The surface of FliW covered by this binder consisted of a few strands and the loops around them, with hydrophobic side chains lying among polar groups and exposed backbone. FliW is a flagellar assembly factor, here from Paenibacillus, and the binder was a 72-residue helical miniprotein. All structures and effects on binding described here were predicted by a model, and experiments might show otherwise.

Target sequence: MKLQTRTMGEIEIKEEDIITFGTGIPGFEEYSKYIIVTPDTSIPFNYLQSVEDSNLSFIVTDPFVFYPSYDINIPDEVLEELRIEKPEHVAVYSIVTIKNSLNQATLNLLAPIALNITNKCAKQVILTDTKYRTKHSIFNSESGA

Starting binder: MKKMTKKEFLKKVDQLEKEFKELKKEMKKKGASKEEIRKAMREKIKEEAKKLPEEDRWVLYLLFFVLMMEDN

Co-folded model of the target and the binder:
Amino acid sequence: MKLQTRTMGEIEIKEEDIITFGTGIPGFEEYSKYIIVTPDTSIPFNYLQSVEDSNLSFIVTDPFVFYPSYDINIPDEVLEELRIEKPEHVAVYSIVTIKNSLNQATLNLLAPIALNITNKCAKQVILTDTKYRTKHSIFNSESGA
Amino acid sequence: MKKMTKKEFLKKVDQLEKEFKELKKEMKKKGASKEEIRKAMREKIKEEAKKLPEEDRWVLYLLFFVLMMEDN
């Protein structure tokens, strides 16, 4: 099927690749269907693009690329909701936020997106009992070295 | 290749952001299509990436994503 996007123009997508957020993303609960847009597999960023609104997209990344020590405990109720049975079935994304300039870009490590890659169900999970926040600088991450 | 300090890197990021935004603005004034702008930005990203250590190149990719998102 063809999808219009603000960021990439018209793209071809497969219906099987559509991701469902059963309760939506907080603040955007009226939208439940998204697609991960990967312009280049060598690029560590993707768009999380609404299939319902061509103007709604998020920049997402693998948080472990910038914060190698990132450690999350997905609550049991979320594991049940997404029907996650094995760790390898889970993809984790963090939303990237840019306010005024690129050098102030941040990752939301408090509320990652958990995606079950086997059934394409996803949820933005608010972690509890963690020191992670909604705004961690992408430029001065915890260096692994 | 020399490693930049964090302060030097952030200044370079600011400079790159300004340069790319100006290029995009000029192309829009000349009536370039979204596709033409995307292609030009991608070529310039590739050129600038060669000037950075591999571990720093992600900033140019993020800049590309931001620029394409703001075109609206």

Binder helix 3 lay across the target's F45, Y47 and I59. Helix 1 met the loops carrying target residues L102, N103 and F139, while helix 2 reached the target's R6, T7 and M8. Each variant was made from the best design so far, the incumbent, and compared with it.

Y61F removed the hydroxyl from a helix 3 tyrosine that rested on the target's I43. The calculation disfavored it, and the binder could not be placed with confidence. Since the ring was retained, the hydroxyl probably mattered, perhaps because it suited the polar surroundings of the target's D40.

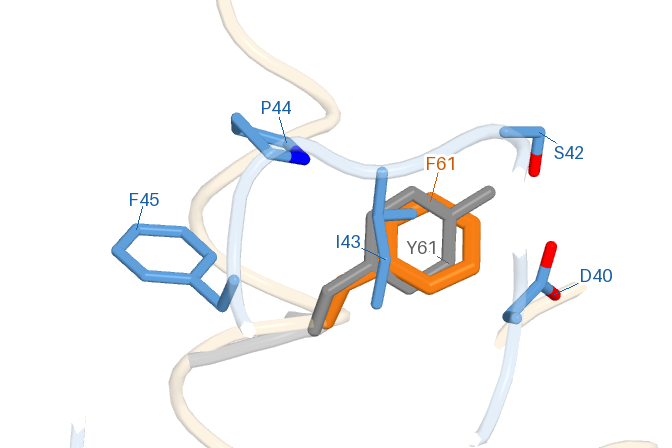
Y61F near target D40, I43 and F45, with the old side chain gray, the new one orange and target residues blue. These views use one predicted model apiece and draw its polar contacts as dashes; only those that persist from model to model count as bonds in the text.

In helix 1, L10K replaced a leucine that lay against target N103 and F139. This variant was disfavored. The lysine still touched N103 but lost F139, apparently giving up a hydrophobic contact without forming a hydrogen bond in return.

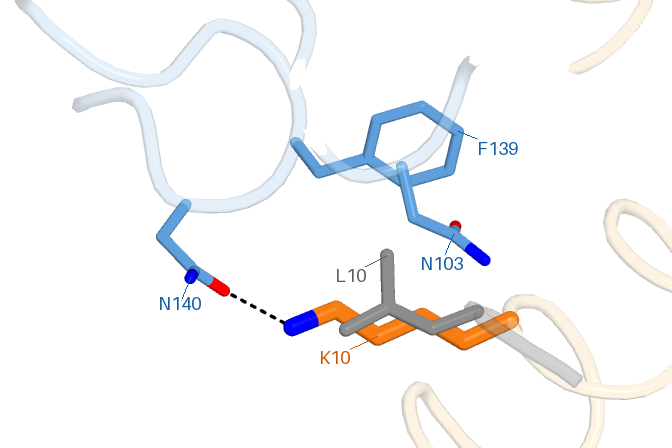
L10K with target N103, F139 and N140.

Binder R38, in helix 2, hydrogen-bonded to the backbone of target T7 and leaned on M8. The substitution R38M was disfavored by the calculation. Methionine kept the M8 contact but could not donate the hydrogen bond. Elsewhere, binder K46 gained a salt bridge to target D40 and binder F64 met target P39, while helix 1 lost contacts with target S101 and L102, suggesting that the whole binder had shifted.

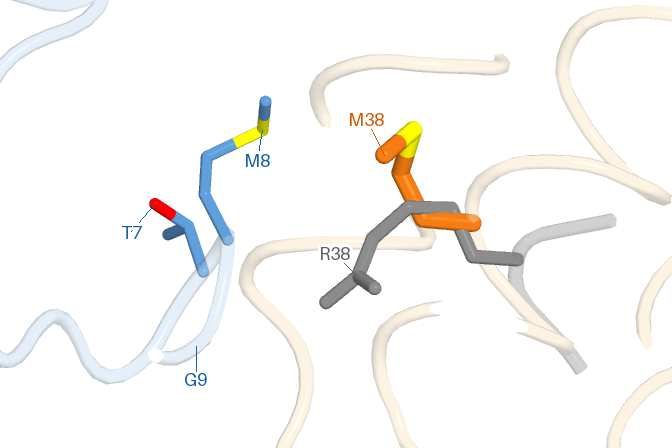
R38M beside target T7, M8 and G9.

F65W enlarged a central helix 3 residue that touched target P39, I43, F45, N46, Y47 and I59 and made a backbone hydrogen bond to Y47. The calculation strongly disfavored the change. No reliable complex emerged, most likely because the indole was too bulky for so enclosed a site.

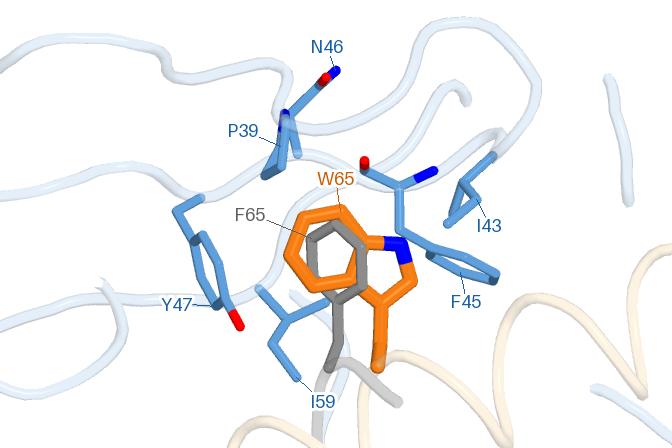
F65W among target P39, I43, F45, N46, Y47 and I59.

Further along helix 3, M68Y replaced a methionine that only grazed target R6, T7 and Y47. It was disfavored, and the binding arrangement became uncertain. The light original contacts offered little explanation, although a rigid ring may have fitted poorly where a flexible chain could adapt.

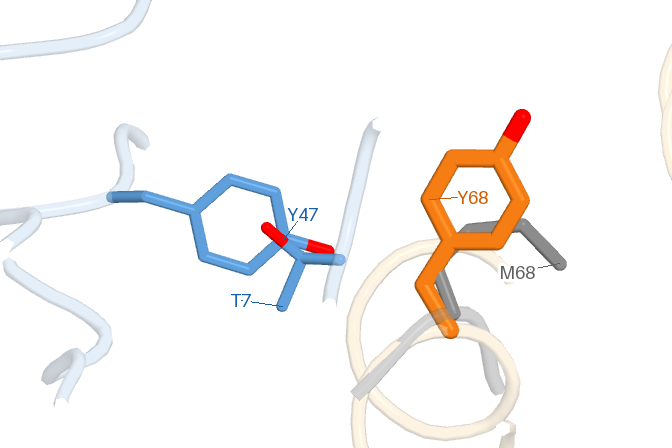
M68Y next to target T7 and Y47.

The neighboring binder M69 made a backbone hydrogen bond to target R6 and lay against T7, Y47 and I59. With M69K, the calculation was essentially indifferent, and the incumbent stayed. Lysine preserved the R6, T7 and I59 contacts, lost Y47 and added a hydrogen bond to the backbone of target S57. The polar gain may have roughly offset the lost packing.

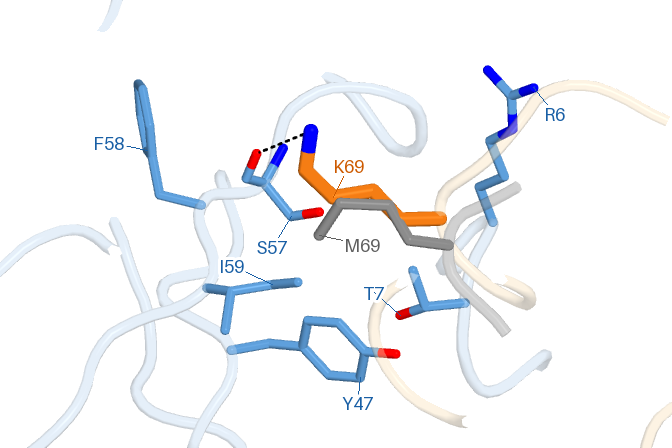
M69K with target R6, T7, Y47, S57 and I59.

V13W put tryptophan in place of a helix 1 valine nestled against target L102, N103 and F139. The calculation disfavored this variant and gave no dependable placement. A space already filled by a small branched residue probably had little room for a double ring.

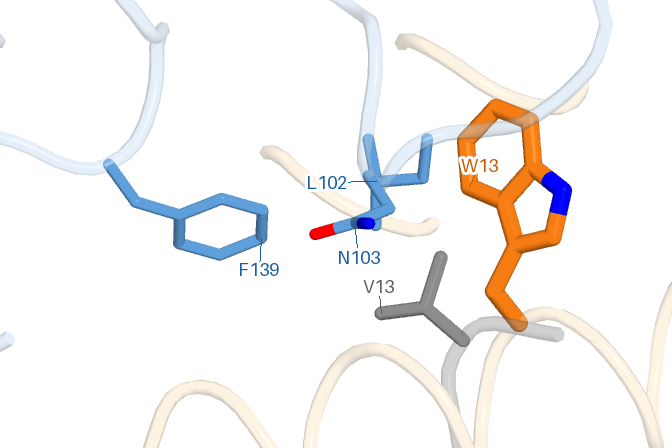
V13W facing target L102, N103 and F139.

K34F exchanged a helix 2 lysine, hydrogen-bonded to the backbone of target R6, for phenylalanine. This substitution was disfavored, leaving the complex poorly defined. An aromatic ring had no donor to offer the exposed backbone, which may account for the result.

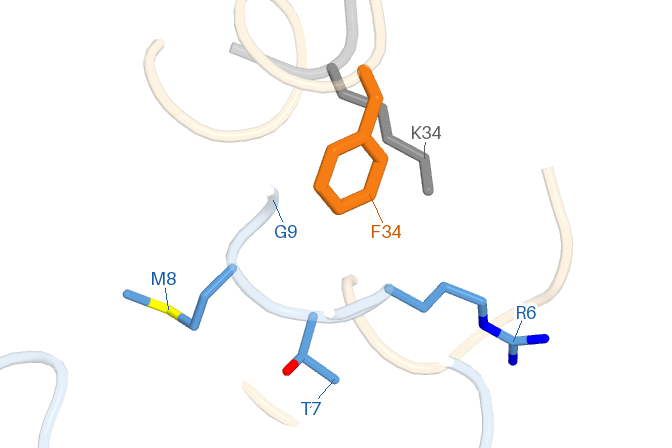
K34F near target R6, T7 and M8.

K6Y, F9Y and L63F were introduced together. In helix 1, binder K6 had hydrogen-bonded to target N140 and binder F9 had touched target F139; in helix 3, binder L63 had contacted target L102. The combination was heavily disfavored, with no trustworthy structure of the complex. Added bulk around these target loops was a plausible cause, but no single substitution could be blamed.

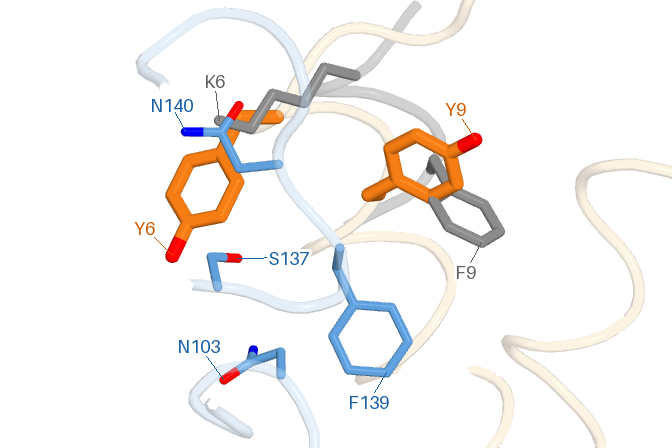
K6Y and F9Y with target N103, F139 and N140.

R38K kept the positive charge of the arginine that bonded to the target's T7 backbone and rested on M8. The calculation disfavored it. Lysine lost the hydrogen bond and scarcely reached M8. Taken with the methionine result, this suggested that the site needed the reach and hydrogen-bonding geometry of arginine, which neither charge nor a long nonpolar chain could replace.

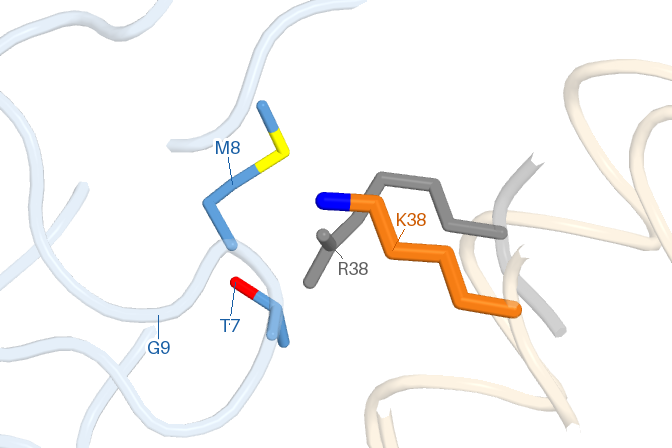
R38K beside target T7, M8 and G9.

F65M placed methionine where the phenylalanine had sat among target P39, I43, F45, N46, Y47 and I59. It was favored by the calculation and became the incumbent. Methionine retained the backbone hydrogen bond to Y47 and all the packing except that with I43, while binder V13 lost touch with target F139. Considering the tryptophan variant too, the site seemed to prefer a slimmer hydrophobic chain that could bend to fit.

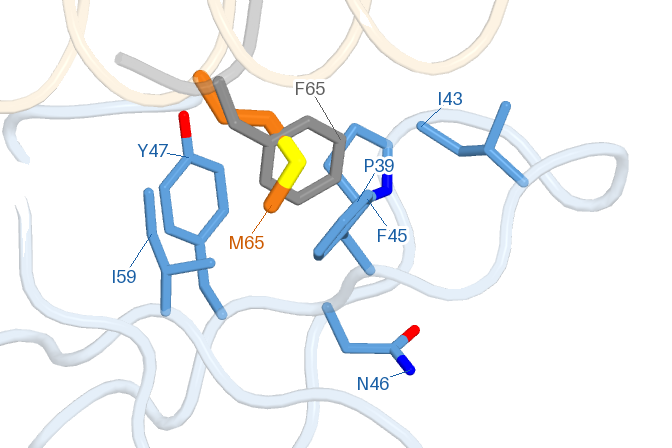
F65M among target P39, I43, F45, N46, Y47 and I59.

In this incumbent, binder M68 rested on target T7, and M68L replaced it with a branched residue of similar size. The variant was disfavored. Leucine also touched T7, so the contacts did not explain the difference; as with tyrosine, a less adaptable shape may have been responsible.

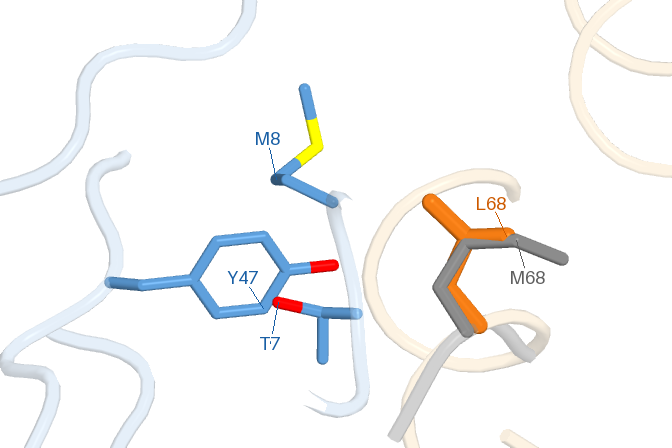
M68L with target T7, M8 and Y47.

V59A trimmed a helix 3 valine that contacted target F139. The calculation favored the substitution, and it was carried forward with M65. Alanine still touched F139, and binder V13 regained its contact with that ring. The smaller residue may have let both helices settle around it, and alanine's greater helix propensity could also have helped.

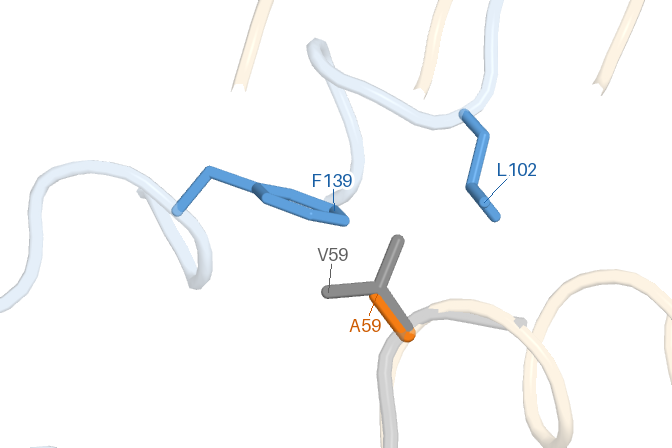
V59A near target L102 and F139.

L62R, V66Q and M68V altered helix 3 together. Binder L62 had lain against target F45, I59 and L102, binder V66 against target I98, and binder M68 against target T7. The calculation came out strongly against this variant and found no convincing placement. Burying charged and polar groups on a hydrophobic patch was probably costly, although the substitutions were not separated.

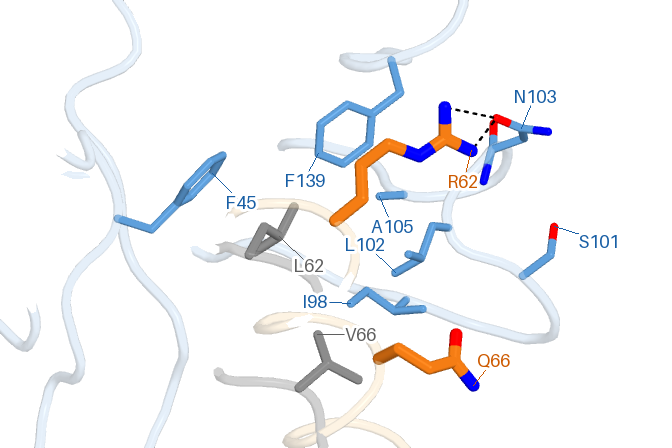
L62R and V66Q with target F45, I98 and L102.

Another variant combined K6V, D14N and R38K. At this stage, binder K6 only brushed target F139 and N140, and binder D14 only brushed target N103, while binder R38 bonded to the backbone of target R6 and T7 and touched M8. The set was strongly disfavored, and the complex was unresolved. R38K had been disfavored alone and probably contributed, but the share of the other substitutions remained unknown.

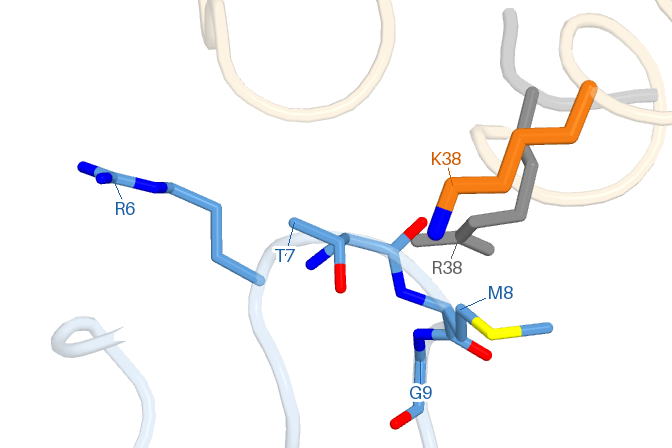
R38K alongside target R6, T7 and M8.

M68G removed the side chain that lay on target T7. It was disfavored by a wide margin. Glycine made only glancing contact with target R6, T7 and Y47, though binder W58 gained contact with target P44. Lost packing and glycine's tendency to loosen a helix could both have contributed. Neither a ring, a branched chain nor an absent side chain had matched methionine here.

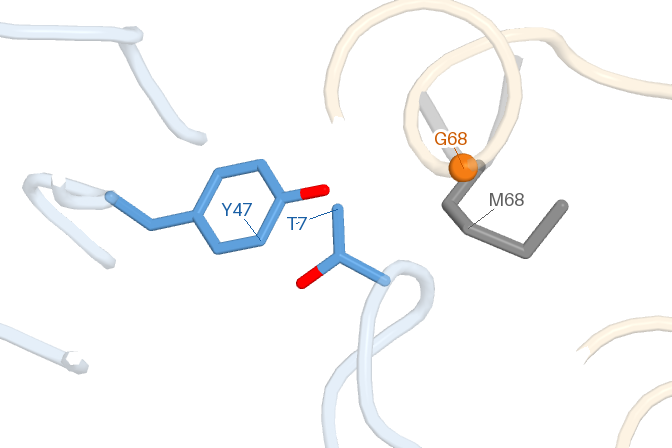
M68G next to target T7 and Y47.

K34R changed the helix 2 lysine, which by then had no consistent contact with the target. The calculation favored this variant, making it the incumbent. Arginine touched target R6 only lightly, too little to explain the outcome. Unlike phenylalanine, it did offer a long chain with donors that might reach the target's backbone.

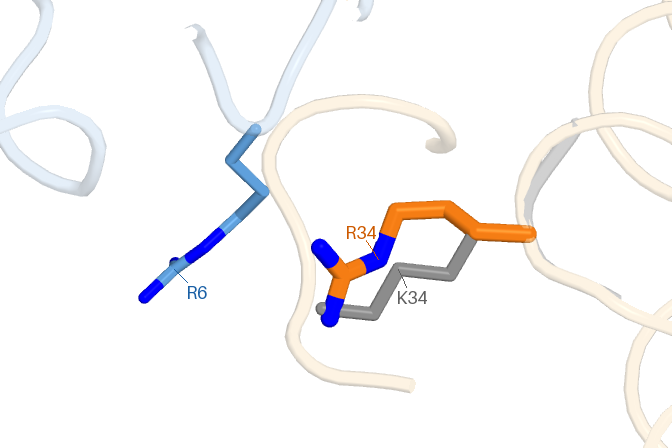
R34 of the K34R variant near target R6.

L10K, R57H and M69Q were made together. Binder L10 had rested on target F139, and binder R57 had no persistent target contact. Binder M69 had made its backbone hydrogen bond to target R6 and touched T7, Y47 and I59. The combination was favored by the calculation, and all its substitutions were kept.

Binder K10 now lay against target N103, made a backbone hydrogen bond with it and also bonded to N140, while binder H57 stayed clear of the target. Binder Q69 kept the R6, T7 and I59 contacts, lost Y47 and bonded to both the backbone and side chain of target S57. Elsewhere, binder W58 met target I43 and binder Y61 bonded to target D40, while binder K6 lost a bond to the backbone of target F139. The new polar contacts plausibly helped, but no substitution could be credited alone. L10K had been disfavored by itself in the starting design, so it either behaved differently in this setting or was outweighed by its companions.

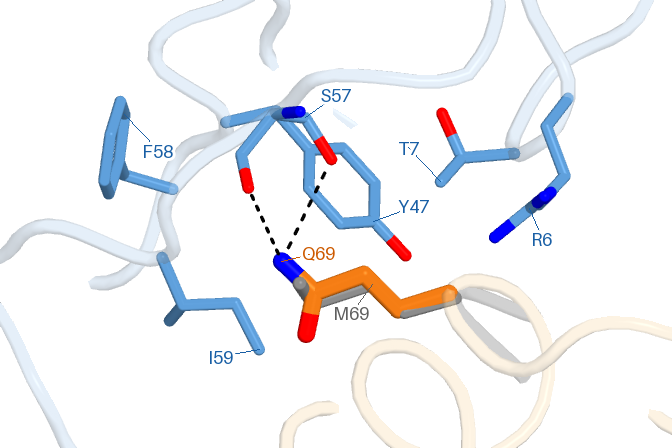
M69Q with target R6, T7, Y47, S57 and I59.

This variant was the best overall, carrying L10K, K34R, R57H, V59A, F65M and M69Q. The calculation strongly favored it over the starting binder and modelled its interface with confidence.

Final binder: MKKMTKKEFKKKVDQLEKEFKELKKEMKKKGASREEIRKAMREKIKEEAKKLPEEDHWALYLLFMVLMQEDN

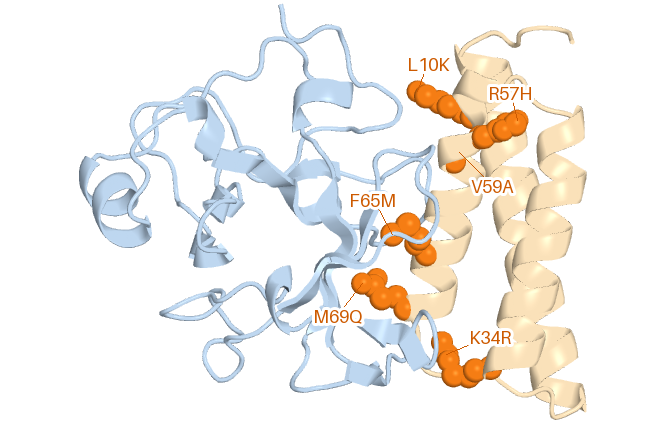
The whole final complex, with the target pale blue, the binder pale orange and side chains that differ from the start as orange spheres.

Taken together, the predictions favored a closely fitted hydrophobic face on helix 3. In the final model, binder W58, L62, L63, M65 and V66 covered the target patch that included F45, Y47, I59, I98, L102 and F139. Methionine was preferred at binder positions 65 and 68, and alanine over valine at 59. Binder F9 and V13 completed the packing around target F139, with V13 also meeting L102.

Around that core, the predictions favored side chains able to hydrogen-bond. Arginine suited binder positions 34 and 38, which bonded to the backbone of target R6 and T7 in the final model, and tyrosine suited position 61, facing target D40. Binder K10 and Q69 made polar contacts too, but were favored only as part of a combination. Binder D14 and E17 bonded to the target's L102 and N103 loop, binder R42 to the backbone of target P39, and binder D71 formed a salt bridge with target R6, though none of these was tested alone.

The predictions argued against tryptophan at binder positions 13 and 65, phenylalanine at 34 and 61, and lysine or methionine at 38. They also disfavored tyrosine, leucine and glycine at 68 and, less directly, polar residues at 62 and 66.